# Single-residue replacements in a minibinder against ClpS

The starting design was a 93-residue minibinder that sat against a largely helical surface of bacterial ClpS, the adapter protein of the ATP-dependent Clp protease. All structures and outcomes below reflect computed views of the interface, and none was measured in a laboratory.

Target sequence: MSNPDVPAREGQPDLAVQERTRTAHPRMYRVMLHNDDYTTMEYVVDVLMRHFGRSEPEALRIMLQVHHKGAGVAGVFTRDEAETRAAEVMDEARGRGFPLRLTTEPE

Starting design: DAERRRRLDREIDRNIDRFVDYALQIREIVRSERYDEARIERLAAEGHEAALVIIEAWRRAGYPQPGLGWGEADASELLAWLISLLLARPPAQ

Binder helix 1 laid Ile16, Phe19, Val20 and Leu24 along the target helix bearing Pro57, Leu60 and Leu64. Beside them, binder Asp13, Asp17 and Arg27 formed salt bridges with target Lys69, Arg61 and Glu56, respectively. Binder helix 2 met target His68, and the following loop placed binder Trp70 among target Met41, Val44, Met63 and His67. Binder helix 3 covered target Met41, Glu42 and Leu60.

Each variant was made from, and compared with, the incumbent, meaning the best design up to that point.

## L85Y

In the modelled complex, the L85Y variant bound far more favorably than the starting design, and it became the incumbent. In binder helix 3, leucine had reached only target Glu42, whereas tyrosine also met target Val45 and Leu60. The larger ring probably covered this nonpolar patch more fully. Binder Trp81 gained a hydrogen bond to target Glu42, while binder Leu24 and Leu86 lost their packing against target Leu60.

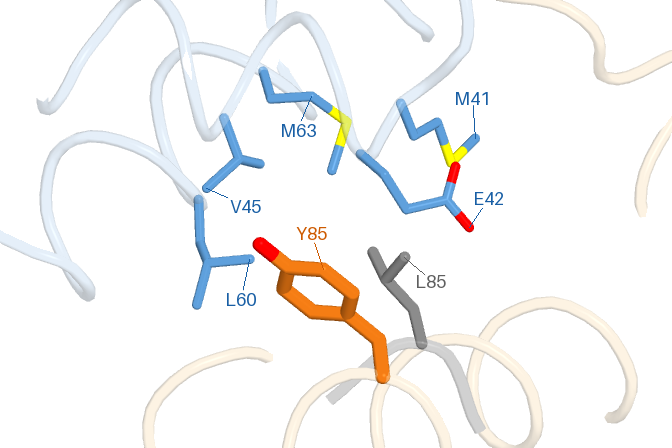
Close-up of L85Y, with the old side chain in gray, the new one in orange, and target Met41, Glu42, Val45, Leu60 and Met63 in blue. Here and below, any dashes link polar atoms that lie close in one sampled model; the text follows the consensus of the predictions, so the two can differ.

## L68W

In the L68W variant, the binder's predicted hold on the target was about the same, and the incumbent stayed. Binder loop residue Leu68 had occupied a pocket formed by target Met41, Val44, Met63, Val66 and His67, its backbone hydrogen bonded to target Asn35, Asp36 and Met41. Tryptophan retained only the packing against target Met41 and His67. The contacts did not explain why this cost so little.

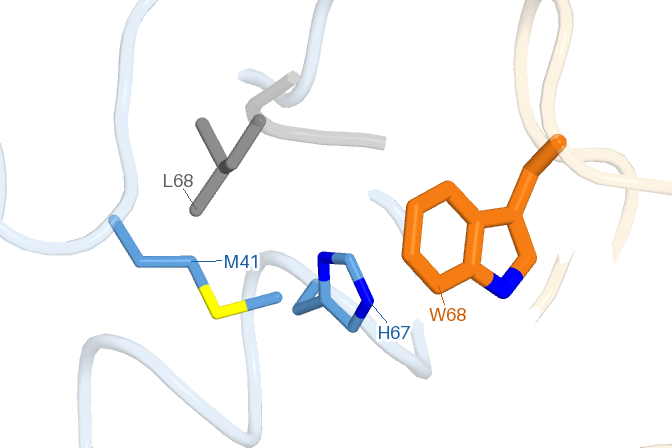
L68W beside target Met41 and His67, with the old binder superimposed on the new pose.

## Y63E

The binder with Y63E was expected to bind far less avidly than the incumbent and was set aside. Tyr63 in the binder loop had rested against target Lys69, but glutamate made no lasting contact despite its complementary charge. The hydrogen bond from binder Asp13 to target Gln65 also disappeared. A ring lying along the lysine's hydrocarbon stem apparently suited this site better than an acid.

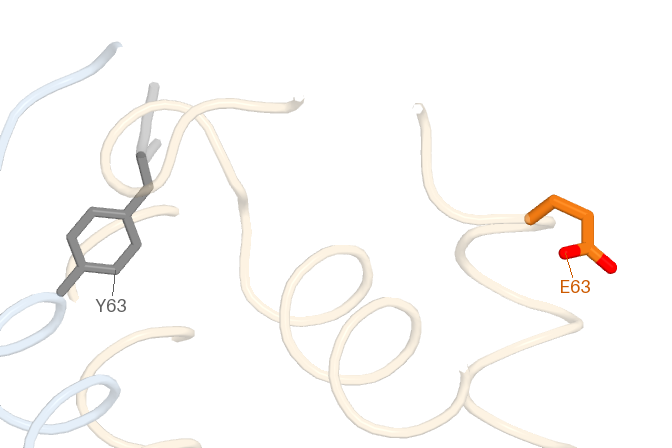
Y63E with the old binder superimposed on the new pose and no target residue near enough to draw.

## I16Y

Under I16Y, predicted binding was much worse, and isoleucine was retained. Ile16 in binder helix 1 had fitted among target Arg61, Leu64 and Gln65. With tyrosine, the binder could not be placed reliably on the target, suggesting that the ring was too bulky for the space between the helices.

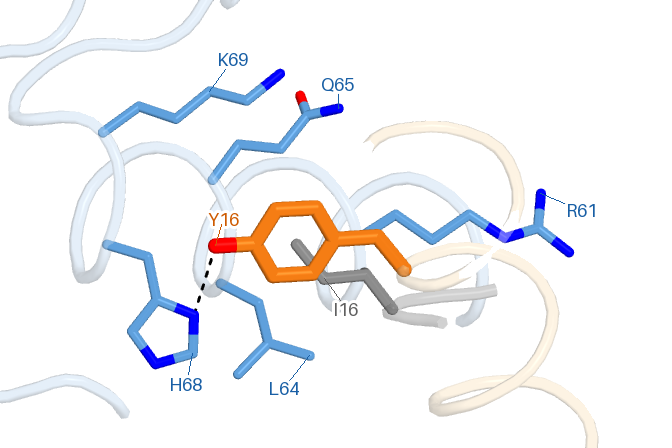
I16Y with target Arg61, Leu64, Gln65, His68 and Lys69.

## L24A

The computed effect of L24A on binding was a large reduction, so the incumbent stood. Leu24 in binder helix 1 had covered target Pro57, and the alanine variant yielded no dependable arrangement of the complex. This small hydrophobic contact may have anchored one end of the helix, across a gap that a methyl group could not span.

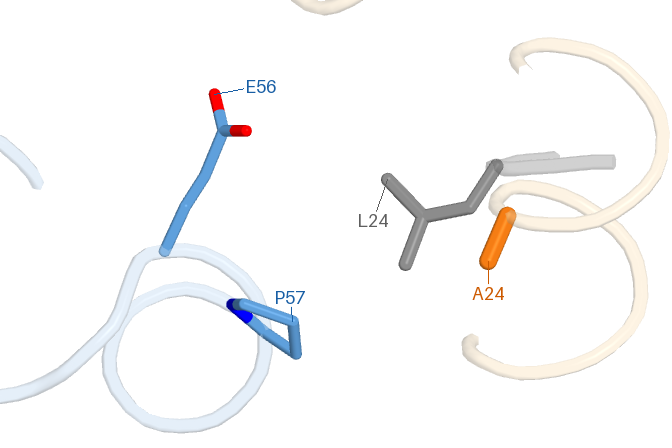
L24A near target Glu56 and Pro57.

## I54H

I54H was predicted to come out far behind the incumbent and was not kept. Ile54 in binder helix 2 had leaned against target His68. Histidine preserved that contact and added a hydrogen bond, while binder Leu68 lost contact with target His67. The new bond may not have repaid the cost of removing a polar ring from water.

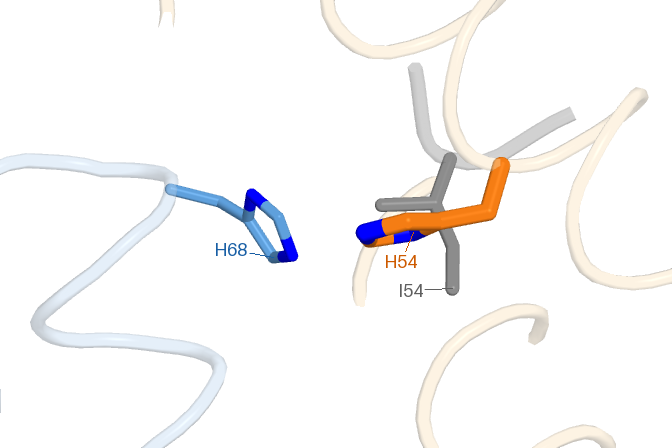
I54H beside target His68.

## I16F

In the modelled complex, the I16F variant bound far less favorably than the incumbent, and it was dropped. The fit of binder Ile16 against target Arg61, Leu64 and Gln65 again gave way to an uncertain placement. Because phenylalanine lacks tyrosine's hydroxyl, the shared result pointed to ring size or shape as the likely cause.

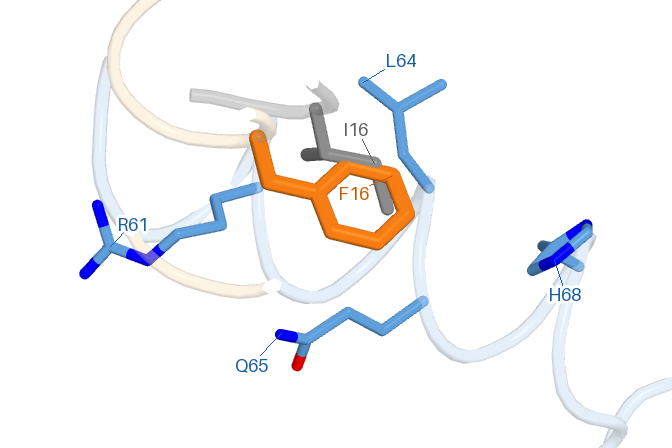
I16F with target Arg61, Leu64, Gln65 and His68.

## P66G

In the P66G variant, the predicted hold on the target was stronger, making L85Y/P66G the incumbent. Pro66 in the binder loop had touched target His67, whereas glycine formed a backbone hydrogen bond with target Asn35. Binder Trp58, Tyr63 and Leu68 gained contacts with target His67, His68 and Thr39, respectively. Release from proline's constraint probably let the loop settle closer to the target.

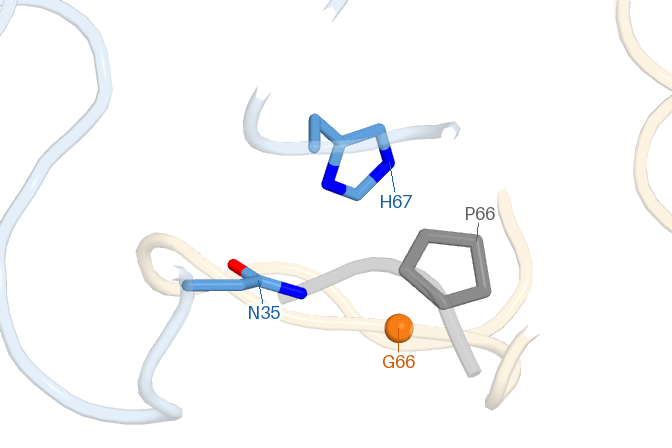
P66G with target Asn35 and His67.

## R89N

The binder with R89N was expected to bind about as avidly as the incumbent, which stayed. Arg89, just past binder helix 3, had contacted target Met49 and formed a salt bridge with target Glu56. Asparagine only grazed that glutamate. The ion pair seemed to contribute little, as is common where water competes for the charges.

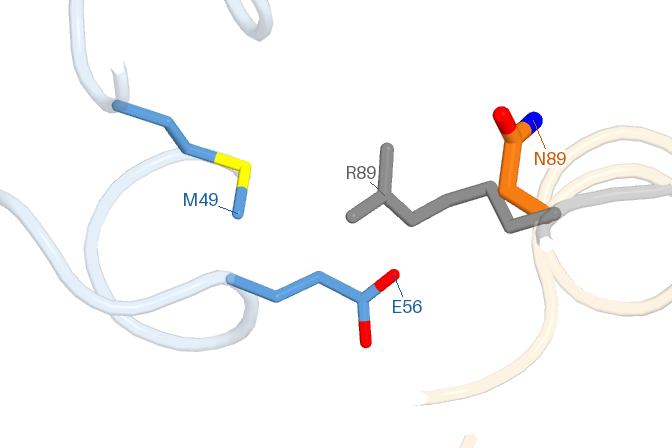
R89N near target Met49 and Glu56.

## F19W

Under F19W, computed binding was much worse, and phenylalanine was kept. Phe19 in binder helix 1 had lain against target Leu64, and tryptophan extended to target His68 as well. However, binder Trp58 lost contact with target His67, and binder Arg89 with target Met49. The larger indole may have displaced neighboring parts of the interface.

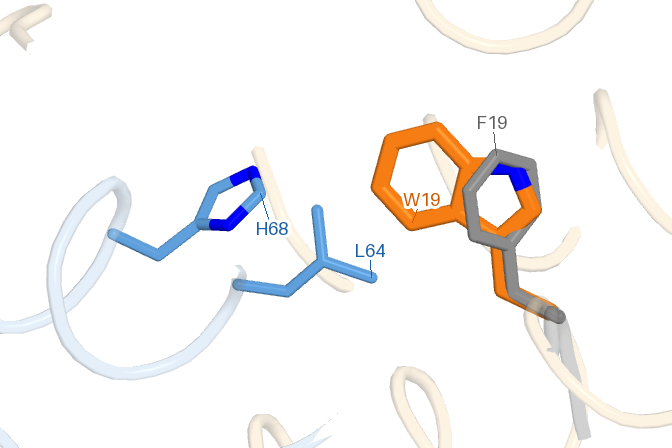
F19W with target Leu64 and His68.

## L86F

The predicted effect of L86F was a large reduction in binding, leaving the incumbent in place. Leu86 in binder helix 3 had only skimmed target Glu56 and Leu60. Phenylalanine packed against the latter, and other contacts appeared, but binder Leu68 lost its backbone hydrogen bond with target Met41 and its contact with target Thr39. The added bulk possibly shifted the binder at the loop's expense.

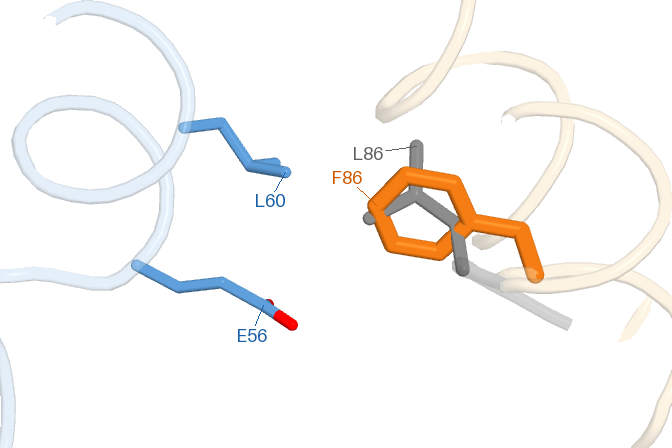
L86F near target Glu56 and Leu60.

## D9E

D9E was predicted to come out roughly level with the incumbent and was not carried forward. At this position early in binder helix 1, both aspartate and glutamate touched target Lys69. With charge and contact preserved, the extra methylene apparently mattered little.

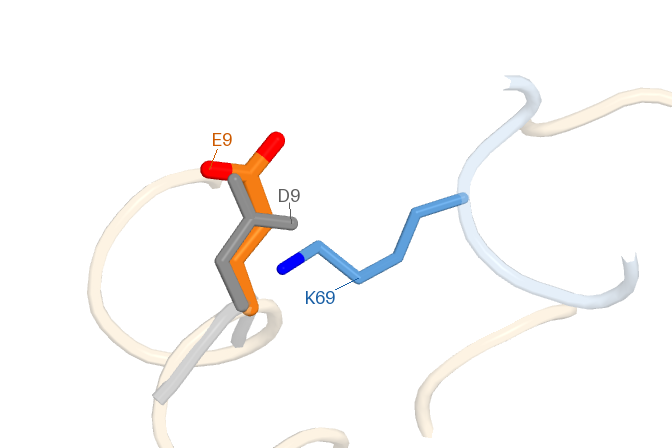
D9E beside target Lys69.

## Y85I

In the modelled complex, the Y85I variant bound less favorably than the incumbent, so tyrosine stayed. Isoleucine in binder helix 3 kept the contact with target Glu42 but gave up target Val45 and Leu60. Like the original leucine, it appeared too short to span the patch covered by the ring.

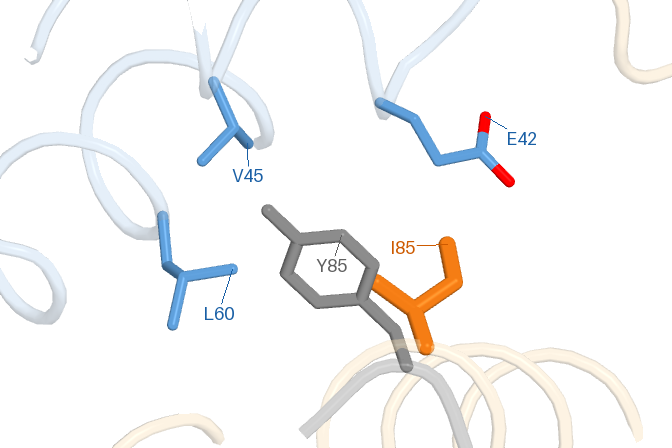
Y85I with target Glu42, Val45 and Leu60.

## D13Y

In the D13Y variant, the predicted hold on the target was far weaker, and aspartate was retained. Asp13 in binder helix 1 had made a hydrogen bond to target Gln65 and a salt bridge with target Lys69. Tyrosine touched both and hydrogen bonded to the lysine, which now paired with binder Asp9 and left binder Ile12. These new interactions seemingly could not substitute for a compact, well-placed carboxylate.

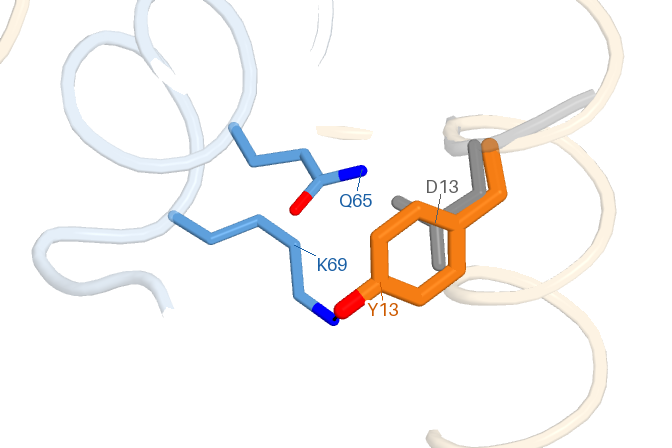
D13Y with target Gln65 and Lys69.

## Y63E, repeated

With Y63E now added to L85Y/P66G, the binder was again expected to bind far less avidly, and the incumbent stood. Binder Tyr63 had contacted target His68 and Lys69, whereas glutamate reached only the histidine. Binder Ile12 also lost target Lys69, and binder Ile54 lost target His68. In neither background did glutamate pair with the lysine, supporting a packing role for the ring.

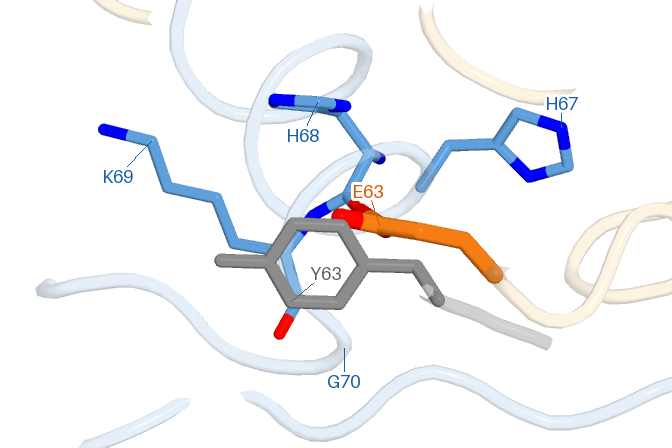
Y63E with target His67, His68, Lys69 and Gly70.

## L68T

Under L68T, predicted binding was much worse, and leucine was kept. Binder Leu68 had filled the pocket around target Met41, Val44 and Val66, with backbone hydrogen bonds at its rim. Threonine held no persistent contact, and binder Gly66 lost its bond to target Asn35. Since tryptophan had been tolerated earlier, threonine was probably too small and polar to secure the loop.

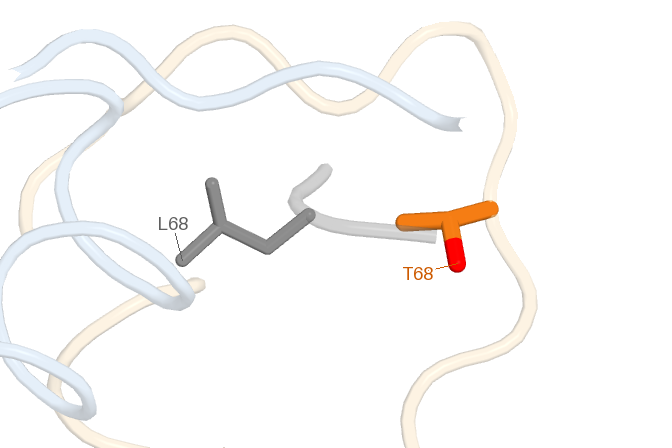
L68T with the old binder superimposed on the new pose and no target residue near enough to draw.

## L86M

The computed effect of L86M was a reduction in binding, and the replacement was discarded. Methionine in binder helix 3 packed against target Leu60, which leucine had only brushed. The contacts did not explain the loss, although phenylalanine had likewise reached that residue and fared poorly.

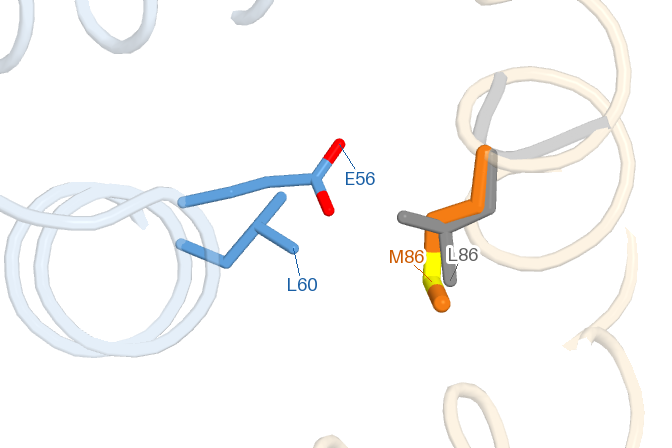
L86M near target Glu56 and Leu60.

## W58A

W58A was predicted to come out ahead of the incumbent and was carried forward. Trp58 in binder helix 2 had lain against target His67 and His68 and hydrogen bonded to the latter's backbone. Alanine scarcely reached target His68, and nothing was gained elsewhere, so the contacts did not account for the improvement. Relief of crowding was one possibility.

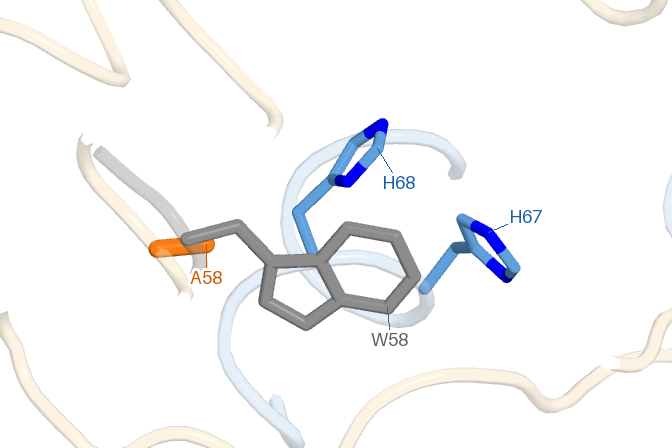
W58A with target His67 and His68.

## L68F

In the modelled complex, the L68F variant bound about as favorably as the incumbent, which was retained. Phenylalanine occupied the same pocket as binder Leu68 and kept the backbone hydrogen bond to target Asp36, though not those to target Asn35 and Met41. Together with the tryptophan and threonine variants, this suggested that hydrophobic bulk mattered more here than exact shape.

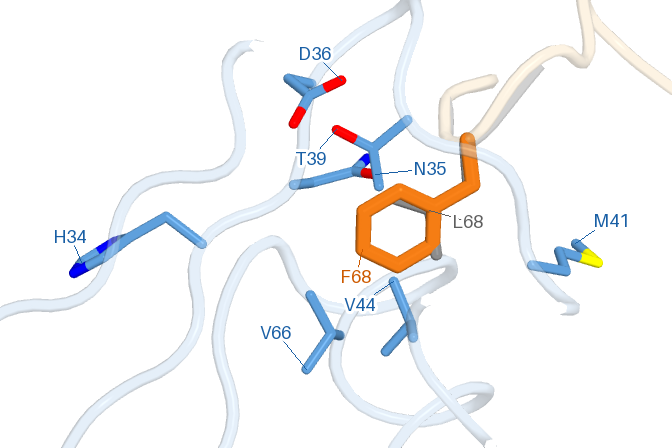
L68F with target His34, Asn35, Asp36, Thr39, Met41, Val44 and Val66.

## The final design

The best design overall was L85Y/P66G/W58A. It was predicted to bind far better than the starting design, and its interface was modelled with confidence.

Final sequence: DAERRRRLDREIDRNIDRFVDYALQIREIVRSERYDEARIERLAAEGHEAALVIIEAARRAGYPQGGLGWGEADASELLAWLISYLLARPPAQ

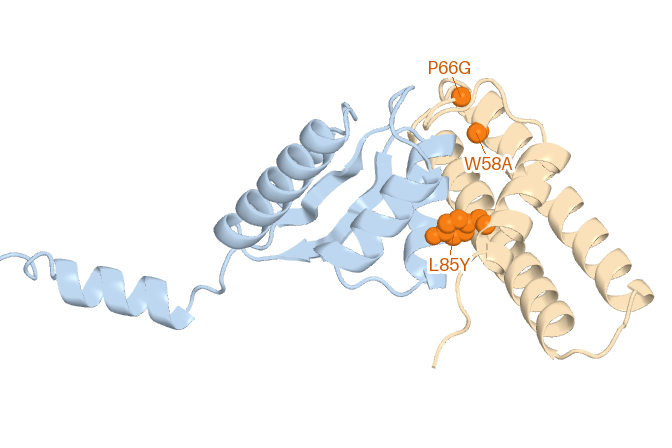
The whole final complex, with the target in pale blue, the binder in pale orange, and side chains that differ from the start as orange spheres.

## What ClpS favored in a binder

The predictions favored a large hydrophobic side chain at binder position 68, where leucine or phenylalanine filled the pocket lined by target Met41, Val44, Met63, Val66 and His67. In the same loop, they favored glycine at 66, with its backbone bonded to target Asn35, and tyrosine at 63 against target His68 and Lys69.

Along binder helix 1, they favored a compact acid at 13 facing target Lys69, with closely fitting nonpolar residues beyond it: isoleucine at 16, phenylalanine at 19 and leucine at 24. Binder helix 2 did best with isoleucine at 54 and a small alanine at 58. Binder helix 3 did best with leucine at 86 and tyrosine at 85, spanning target Glu42, Val45 and Leu60. Binder positions 9 and 89 tolerated the replacements tried.

The predictions disfavored aromatic rings at binder positions 13 and 16, tryptophan at 19, phenylalanine or methionine at 86, and shorter side chains at 24 or 85. They also disfavored histidine at 54, glutamate at 63 and threonine at 68. Added contacts were an unreliable guide on their own, since several replacements touched more of the target yet weakened predicted binding.